Designing a minibinder for a phosphotransferase EIIB protein

The target is the phosphotransferase system EIIB component type 2/3 domain-containing protein from Erysipelotrichaceae.

Target sequence: MKTIEIRFVCMGGVHATIFKEKLQSLMKDKERCIIKMCSPQDVIPCDLIVLLPMLAYRKKDLEKFVRKNEYIIPLDHYIYSSLQPDLFLSNLEILVDDILHSALT

Starting binder sequence: SSREKELKKELIGIYKEAMRLLRERAEKGNSEEINKKIFKNLDKMFKIMEKLEPDKDDKFAEYLLETVYDYMIVQ

Structure prediction before any mutation:
């Protein structure tokens, strides 16, 4: 079973932790999609990066860790501030499906 | 650099205003007007972030923004 490795690139604060936990709880294939918090310096090759708004300016430095630049998903600061991951979830799940379909071909 | 120091000074000033507004919100309560001002300051901080060059050893600006978000939650 292929596991989708998602890195939630953040500063490790309380707001980030709550958002990540809510996002993880809403994902359909929870056992196939693992979201791990990490700092930008600790990123390793992975399938997807969710990039917190204050770290968006580091996007180009992180492109080497994903297969396509589209797999780095900047989080809108209004969505992040509102703690409403469901507004972000559909975009994330589209990319997860894309990765899973690419693995079958 | 002198330009980077100037940007960080500006960022600190905006951060202080955002934190002042968050203290005001804690004392006087949530309102559309005060939240609008808080988000305007956040927008200004992000505009400064766009001008900063990434530094692997200096995360000062990122921590200022993280602090604002953490204080929004505590209230």
């Amino acid at each position: 079973m292929k596991t989708i490795e998602i890195r939630f690139v953040c500063m490790g604060g309380v707001h980030a932790t709550i958002f990540k936990e809510k996002l993880q709880s809403l994902m359909k294939d929870k056992e196939r999609c693992i979201i791990k918090m990490c700092s930008p310096q600790d990123v390793i090759p992975c399938d997807l990066i969710v990039l917190l708004p204050m770290l968006a300016y580091r996007k180009k430095d992180l492109e080497k860790f994903v297969r396509k630049n589209e797999y780095i998903i900047p989080l809108d600061h209004y969505i992040y501030s509102s703690l409403q991951p469901d507004l972000f979830l559909s975009n994330l799940e589209i990319l997860v499906d894309d990765i899973l379909h690419s693995a079958l071909t | 650099s002198s330009r980077e120091k100037e940007l960080k000074k500006e960022l600190i000033g905006i951060y202080k205003e955002a934190m002042r507004l968050l203290r005001e919100r804690a004392e006087k309560g949530n309102s559309e007007e005060i939240n609008k001002k808080i988000f305007k300051n956040l927008d200004k901080m992000f505009k400064i972030m766009e001008k900063l060059e990434p530094d692997k050893d200096d995360k000062f600006a990122e921590y200022l923004l993280e602090t604002v978000y953490d204080y929004m939650i505590v209230q």

All structures and binding outcomes here are computer predictions, not laboratory measurements.

True or false: relative to the starting design, the binder substitution M49→L is predicted to favor binding. False; modelled binding is about the same. In the binder's second helix, M49 rests against target Y57, whereas leucine lies against target M54, trading one hydrophobic contact for another. Binder D55 and E62 also lose their polar links to target R58, with no evident net cost. The starting design remains the running best.

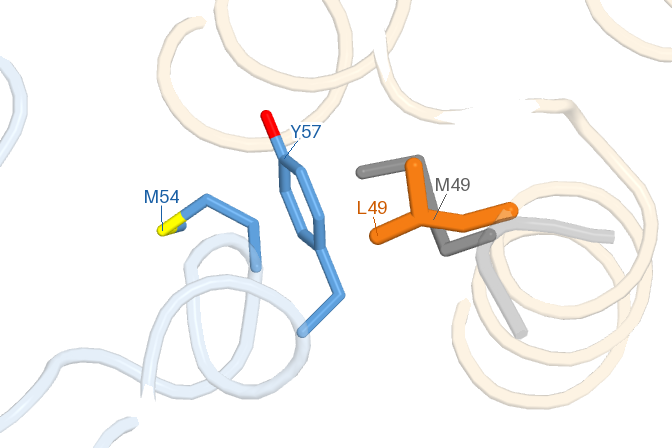
M49→L beside target M54 and Y57, with the old side chain in gray, the new one in orange and target residues in blue. Dashes in these pictures mark polar contacts in a single prediction; the text follows the consensus of the predictions, so the two can differ.

If we make K59→Y and Y63→P, do we lose predicted affinity? Yes, it falls. Both positions lie in the binder's third helix and contact target M11, and K59 also hydrogen bonds to target Q41. The variant cannot be placed reliably on the target. Proline lacks the backbone hydrogen that a helix needs, making it a plausible cause, but the two effects cannot be separated. Neither substitution is kept.

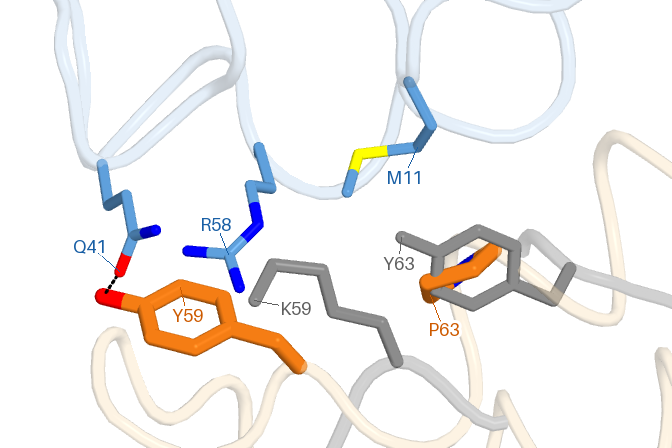
K59→Y and Y63→P with target M11, Q41 and R58.

How does the Y63→L variant stack up against the running best on predicted binding? Ahead of it. Tyrosine sits against target M11, while the smaller leucine only grazes it. The binder shifts: its K59 gains a salt bridge to target D42, and its E62 and E66 gain hydrogen bonds to target Q41 and the M11 backbone, respectively. Binder F39 and D43 give up some contacts. Removing the bulky ring may let the third helix settle more favorably. This variant becomes the running best.

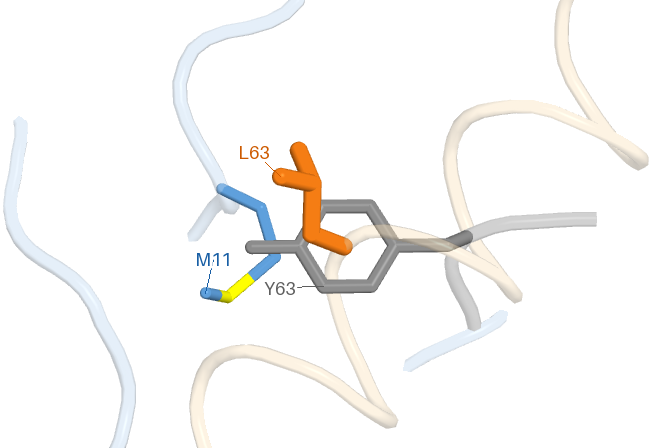
Y63→L next to target M11.

Is modelled binding worse or better with D57→N and E62→H? Worse. In the third helix, binder D57 hardly reaches target Q41, while asparagine contacts target M11 and hydrogen bonds to target R58. Histidine at binder position 62 stays against target M11 and L55 but lacks glutamate's hydrogen bonds to target Q41 and Y57 and its salt bridge to R58. Those losses may outweigh the gains, though the binder also shifts and neither substitution is tested alone. Both are dropped.

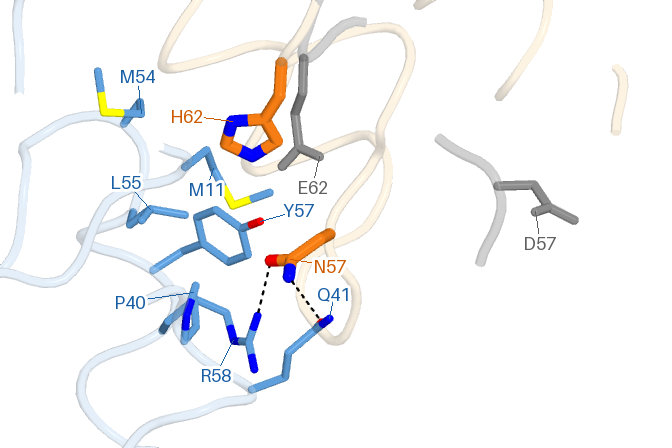
E62→H and D57→N near target M11, Q41, L55, Y57 and R58, with the old binder overlaid on the new pose.

True or false: relative to the running best, D58→S with L65→N is expected to favor binding. False; the prediction is essentially unchanged. Binder position 58, in the third helix, only skims the target as either aspartate or serine. Further along, L65 leans on target M54, which asparagine scarcely reaches, and binder K59 loses its contacts with target M11, Q41 and D42. These interactions seem dispensable here, unless the substitutions offset each other. The running best stays as it is.

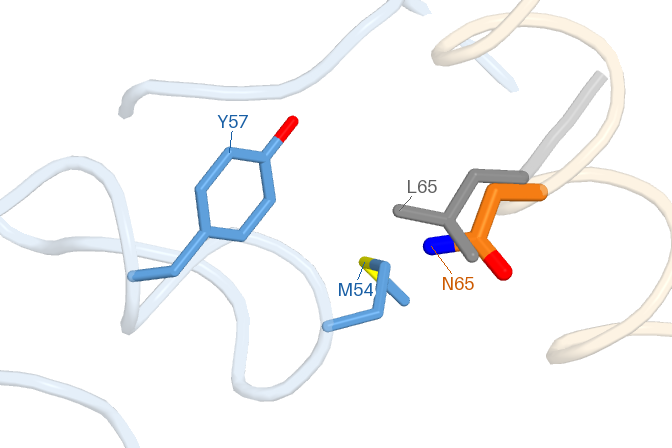
L65→N beside target M54 and Y57.

If we make F46→T, do we lose computed affinity? Yes, it drops. Binder F46 projects from the second helix onto target M54. Threonine meets target H77 instead, and the binder shifts, losing the hydrogen bond from its E62 to target Q41. A small, partly polar side chain probably cannot cover the hydrophobic surface that an aromatic ring does. F46 stays.

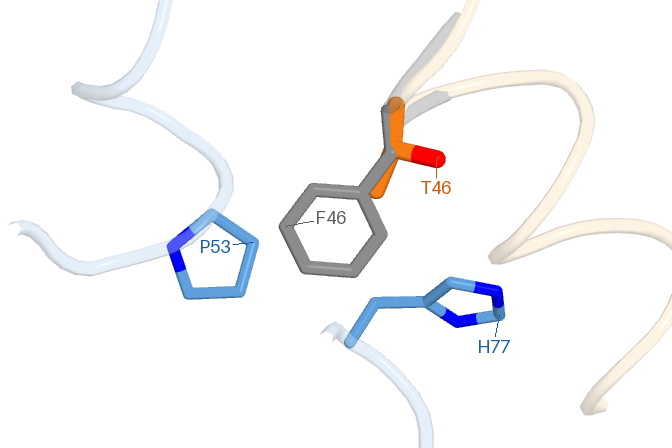
F46→T with target P53 and H77, the old binder superimposed on the new pose.

How does the variant with E62→Q and D70→E compare with the running best on predicted binding? Far behind it. Binder E62 has hydrogen bonds to target Q41 and Y57 and a salt bridge to target R58. Binder D70, later in the third helix, contacts target H15 and hydrogen bonds to target Y80. No dependable bound arrangement emerges for the variant. Both substitutions look mild, but one removes a charge and the other moves a charge outward, and either could upset these polar contacts. Neither is carried forward.

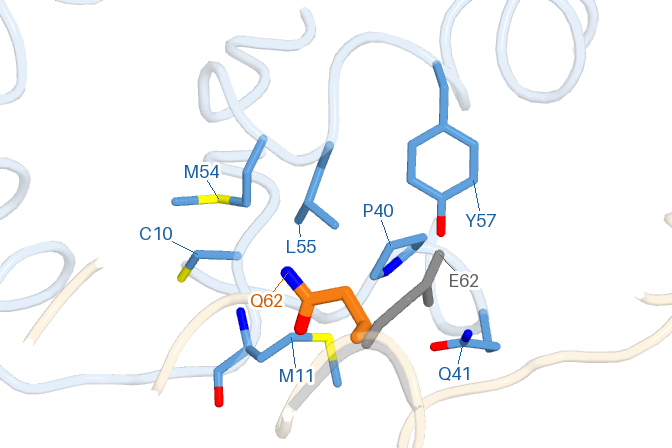
E62→Q near target M11, Q41, M54, L55 and Y57, with the variant placed on the earlier design's pose.

Is predicted binding worse or better with L65→I? Worse. Both side chains lie against target M54, but the binder shifts and loses the three polar links that came with Y63→L. Since asparagine is tolerated here alongside D58→S, shape seems a likelier problem than hydrophobicity: isoleucine branches right next to the backbone and may fit this helix awkwardly. L65 is retained.

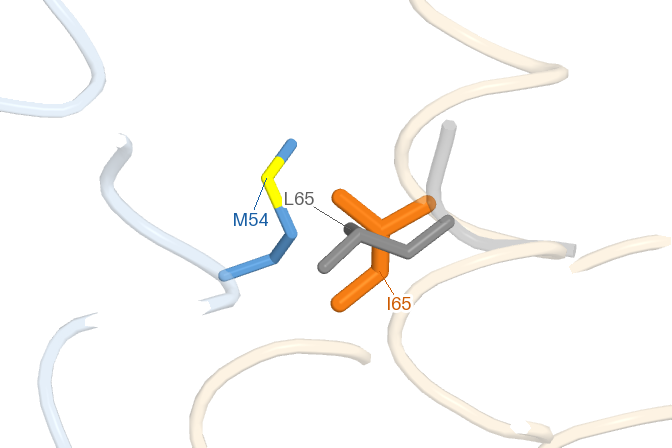
L65→I against target M54, with the old binder overlaid on the new pose.

True or false: relative to the running best, D58→A is predicted to favor binding. True. Aspartate only brushes target Q41, whereas alanine nestles against target Y57 and the binder adopts a different pose. A methyl group suits an aromatic neighbor, and alanine favors helices. Serine, tried together with L65→N, brings no gain, which suggests that the benefit involves more than removing the charge. The running best now carries Y63→L and D58→A.

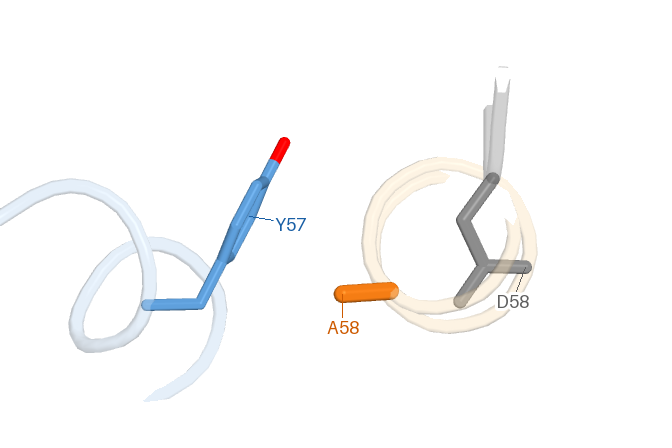
D58→A beside target Y57, with the old binder aligned to the new pose.

If we make P54→V, do we lose modelled affinity? Yes, it declines. Binder P54, in the loop between the second and third helices, lightly touches target Y57. Valine makes no consistent contact, and binder E66 comes away from target M54. Proline's rigidity may help set the angle between the helices, so that it matters despite having little direct contact. P54 is kept.

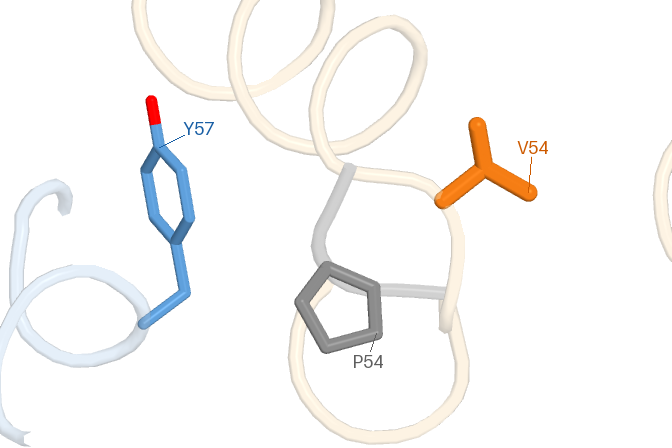
P54→V near target Y57.

How does the M49→I variant stack up against the running best on computed binding? Far behind it. Methionine and isoleucine both rest on target M54 and Y57, so the contacts do not explain the drop. Leucine is tolerated here in the starting design, hinting that a branch next to the backbone is the trouble, although that comparison involves a different pose. M49 stays.

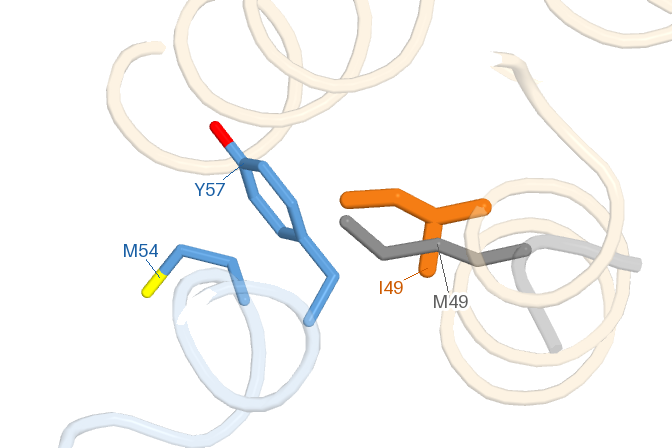
M49→I with target M54 and Y57.

Is binding expected to be worse or better with F39→N and K59→E? Worse. Binder F39, in the second helix, covers target S81, which asparagine hardly meets. Binder K59 sits near the similarly positive target R58, so reversing its charge looks attractive, but glutamate only grazes target Y57 and R58 and forms no salt bridge. The lost aromatic contact may go uncompensated, though the pair leaves the cause open. Both substitutions are discarded.

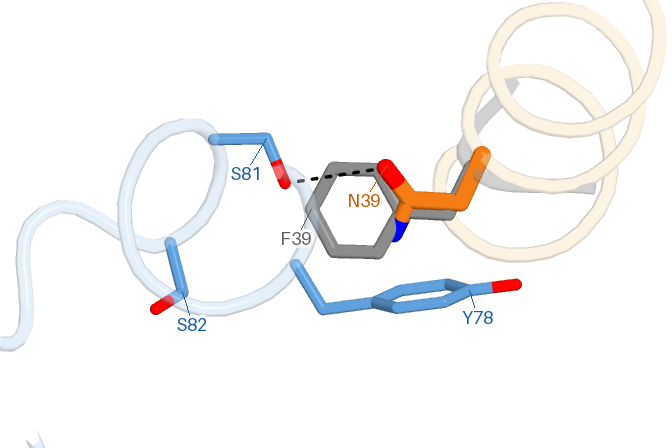
F39→N beside target Y78, S81 and S82.

True or false: relative to the running best, Y69→R would favor binding in the model. False; it is predicted to disfavor binding strongly. Binder Y69, late in the third helix, fits among target H15, M54, Y80 and S81 and hydrogen bonds to that serine. With arginine, the binder's placement becomes uncertain. A flexible, charged side chain is probably a poor replacement for a flat ring in this partly hydrophobic site. Y69 is retained.

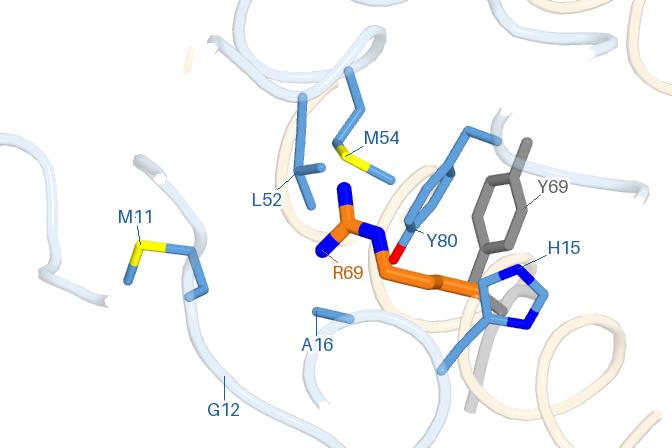
Y69→R near target M11, H15, M54 and Y80, with the variant superimposed on the earlier design's pose.

If we make L42→I and I73→V, do we lose predicted affinity? No, we gain it. Binder position 42, in the second helix, has only faint contact with target H77 and S81 either way. In the binder's terminal loop, I73 has no stable partner, while valine settles against target V14. This new hydrophobic pairing is a plausible contributor, but neither substitution is tested alone. Both join the running best.

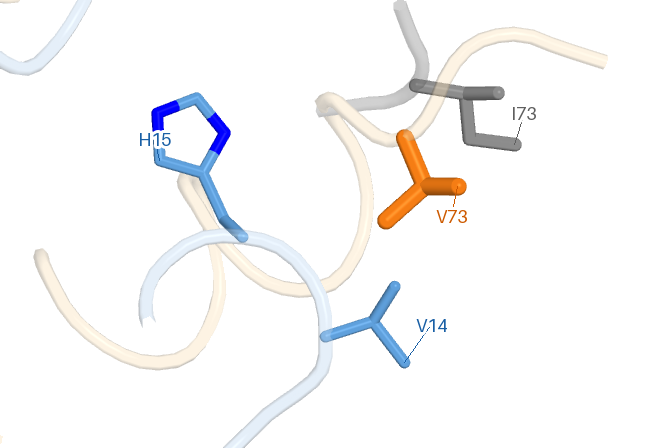
I73→V with target V14 and H15.

How does the Y69→Q variant measure up to the running best on modelled binding? Far behind it. Glutamine preserves the contacts with target H15, Y80 and S81, including the hydrogen bond to S81, and adds a backbone hydrogen bond to H15. It loses the contact with target M54, however. Together with the arginine result, this suggests that polar bonds cannot replace the ring's broad hydrophobic surface. Tyrosine stays.

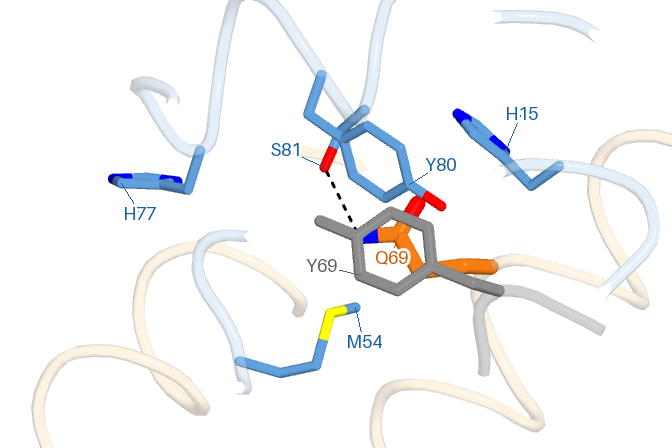
Y69→Q among target H15, M54, H77, Y80 and S81.

Is predicted binding worse or better with F46→A? Far worse. In the running best, binder F46 spans target P53, M54 and H77, and with alanine the model finds no trustworthy placement. Cutting the ring back to a methyl group likely leaves this patch uncovered, in keeping with the loss seen for threonine. The substitution is rejected.

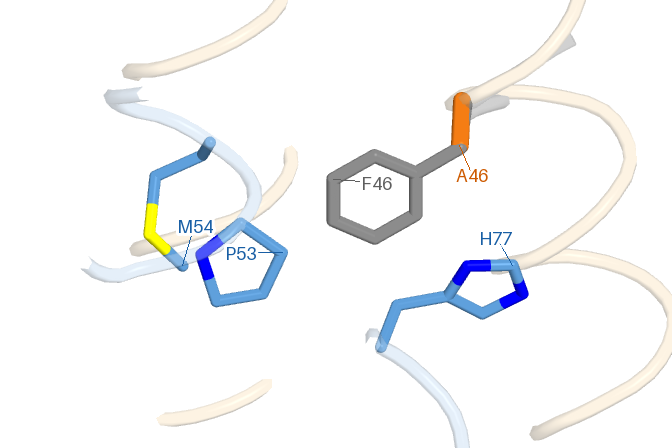
F46→A with target P53, M54 and H77, the variant overlaid on the earlier design's pose.

The best design overall carries L42→I, D58→A, Y63→L and I73→V. It is predicted to bind far better than the starting design, and its interface is modelled with confidence.

Final binder sequence: SSREKELKKELIGIYKEAMRLLRERAEKGNSEEINKKIFKNIDKMFKIMEKLEPDKDAKFAELLLETVYDYMVVQ

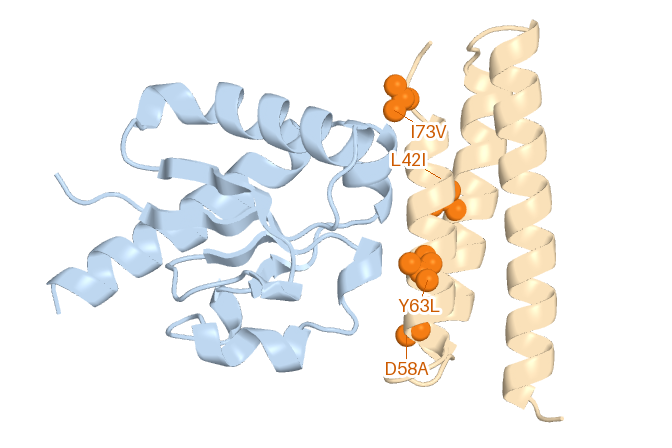
The final complex, with the target in pale blue, the binder in pale orange and side chains that differ from the start as orange spheres.

The predictions favor a binder that surrounds target M54 and Y57 with side chains from its second and third helices. Two aromatic residues appear central: binder F46 against target P53, M54 and H77, and binder Y69 against target H15, M54, Y80 and S81. Binder position 49 suits a flexible methionine reaching target M54 and Y57, and position 62 suits a glutamate that hydrogen bonds to target Y57, although its replacements are tested only in pairs. Binder L65 and E66 complete the cover of target M54, while binder F39 lies on target S81 and S82 and binder D43 hydrogen bonds to target H77.

Around this core, the predictions favor modest nonpolar side chains: alanine at binder position 58 against target Y57, leucine instead of tyrosine at 63, and valine at 73 against target V14, accompanied by isoleucine at 42. They disfavor shrinking binder F46, replacing Y69 with a flexible polar or charged residue, putting isoleucine at 49 or 65, and exchanging the loop's P54 for valine. On the weaker evidence of paired substitutions, they also argue against a proline within the third helix and against giving up binder F39, E62 or D70.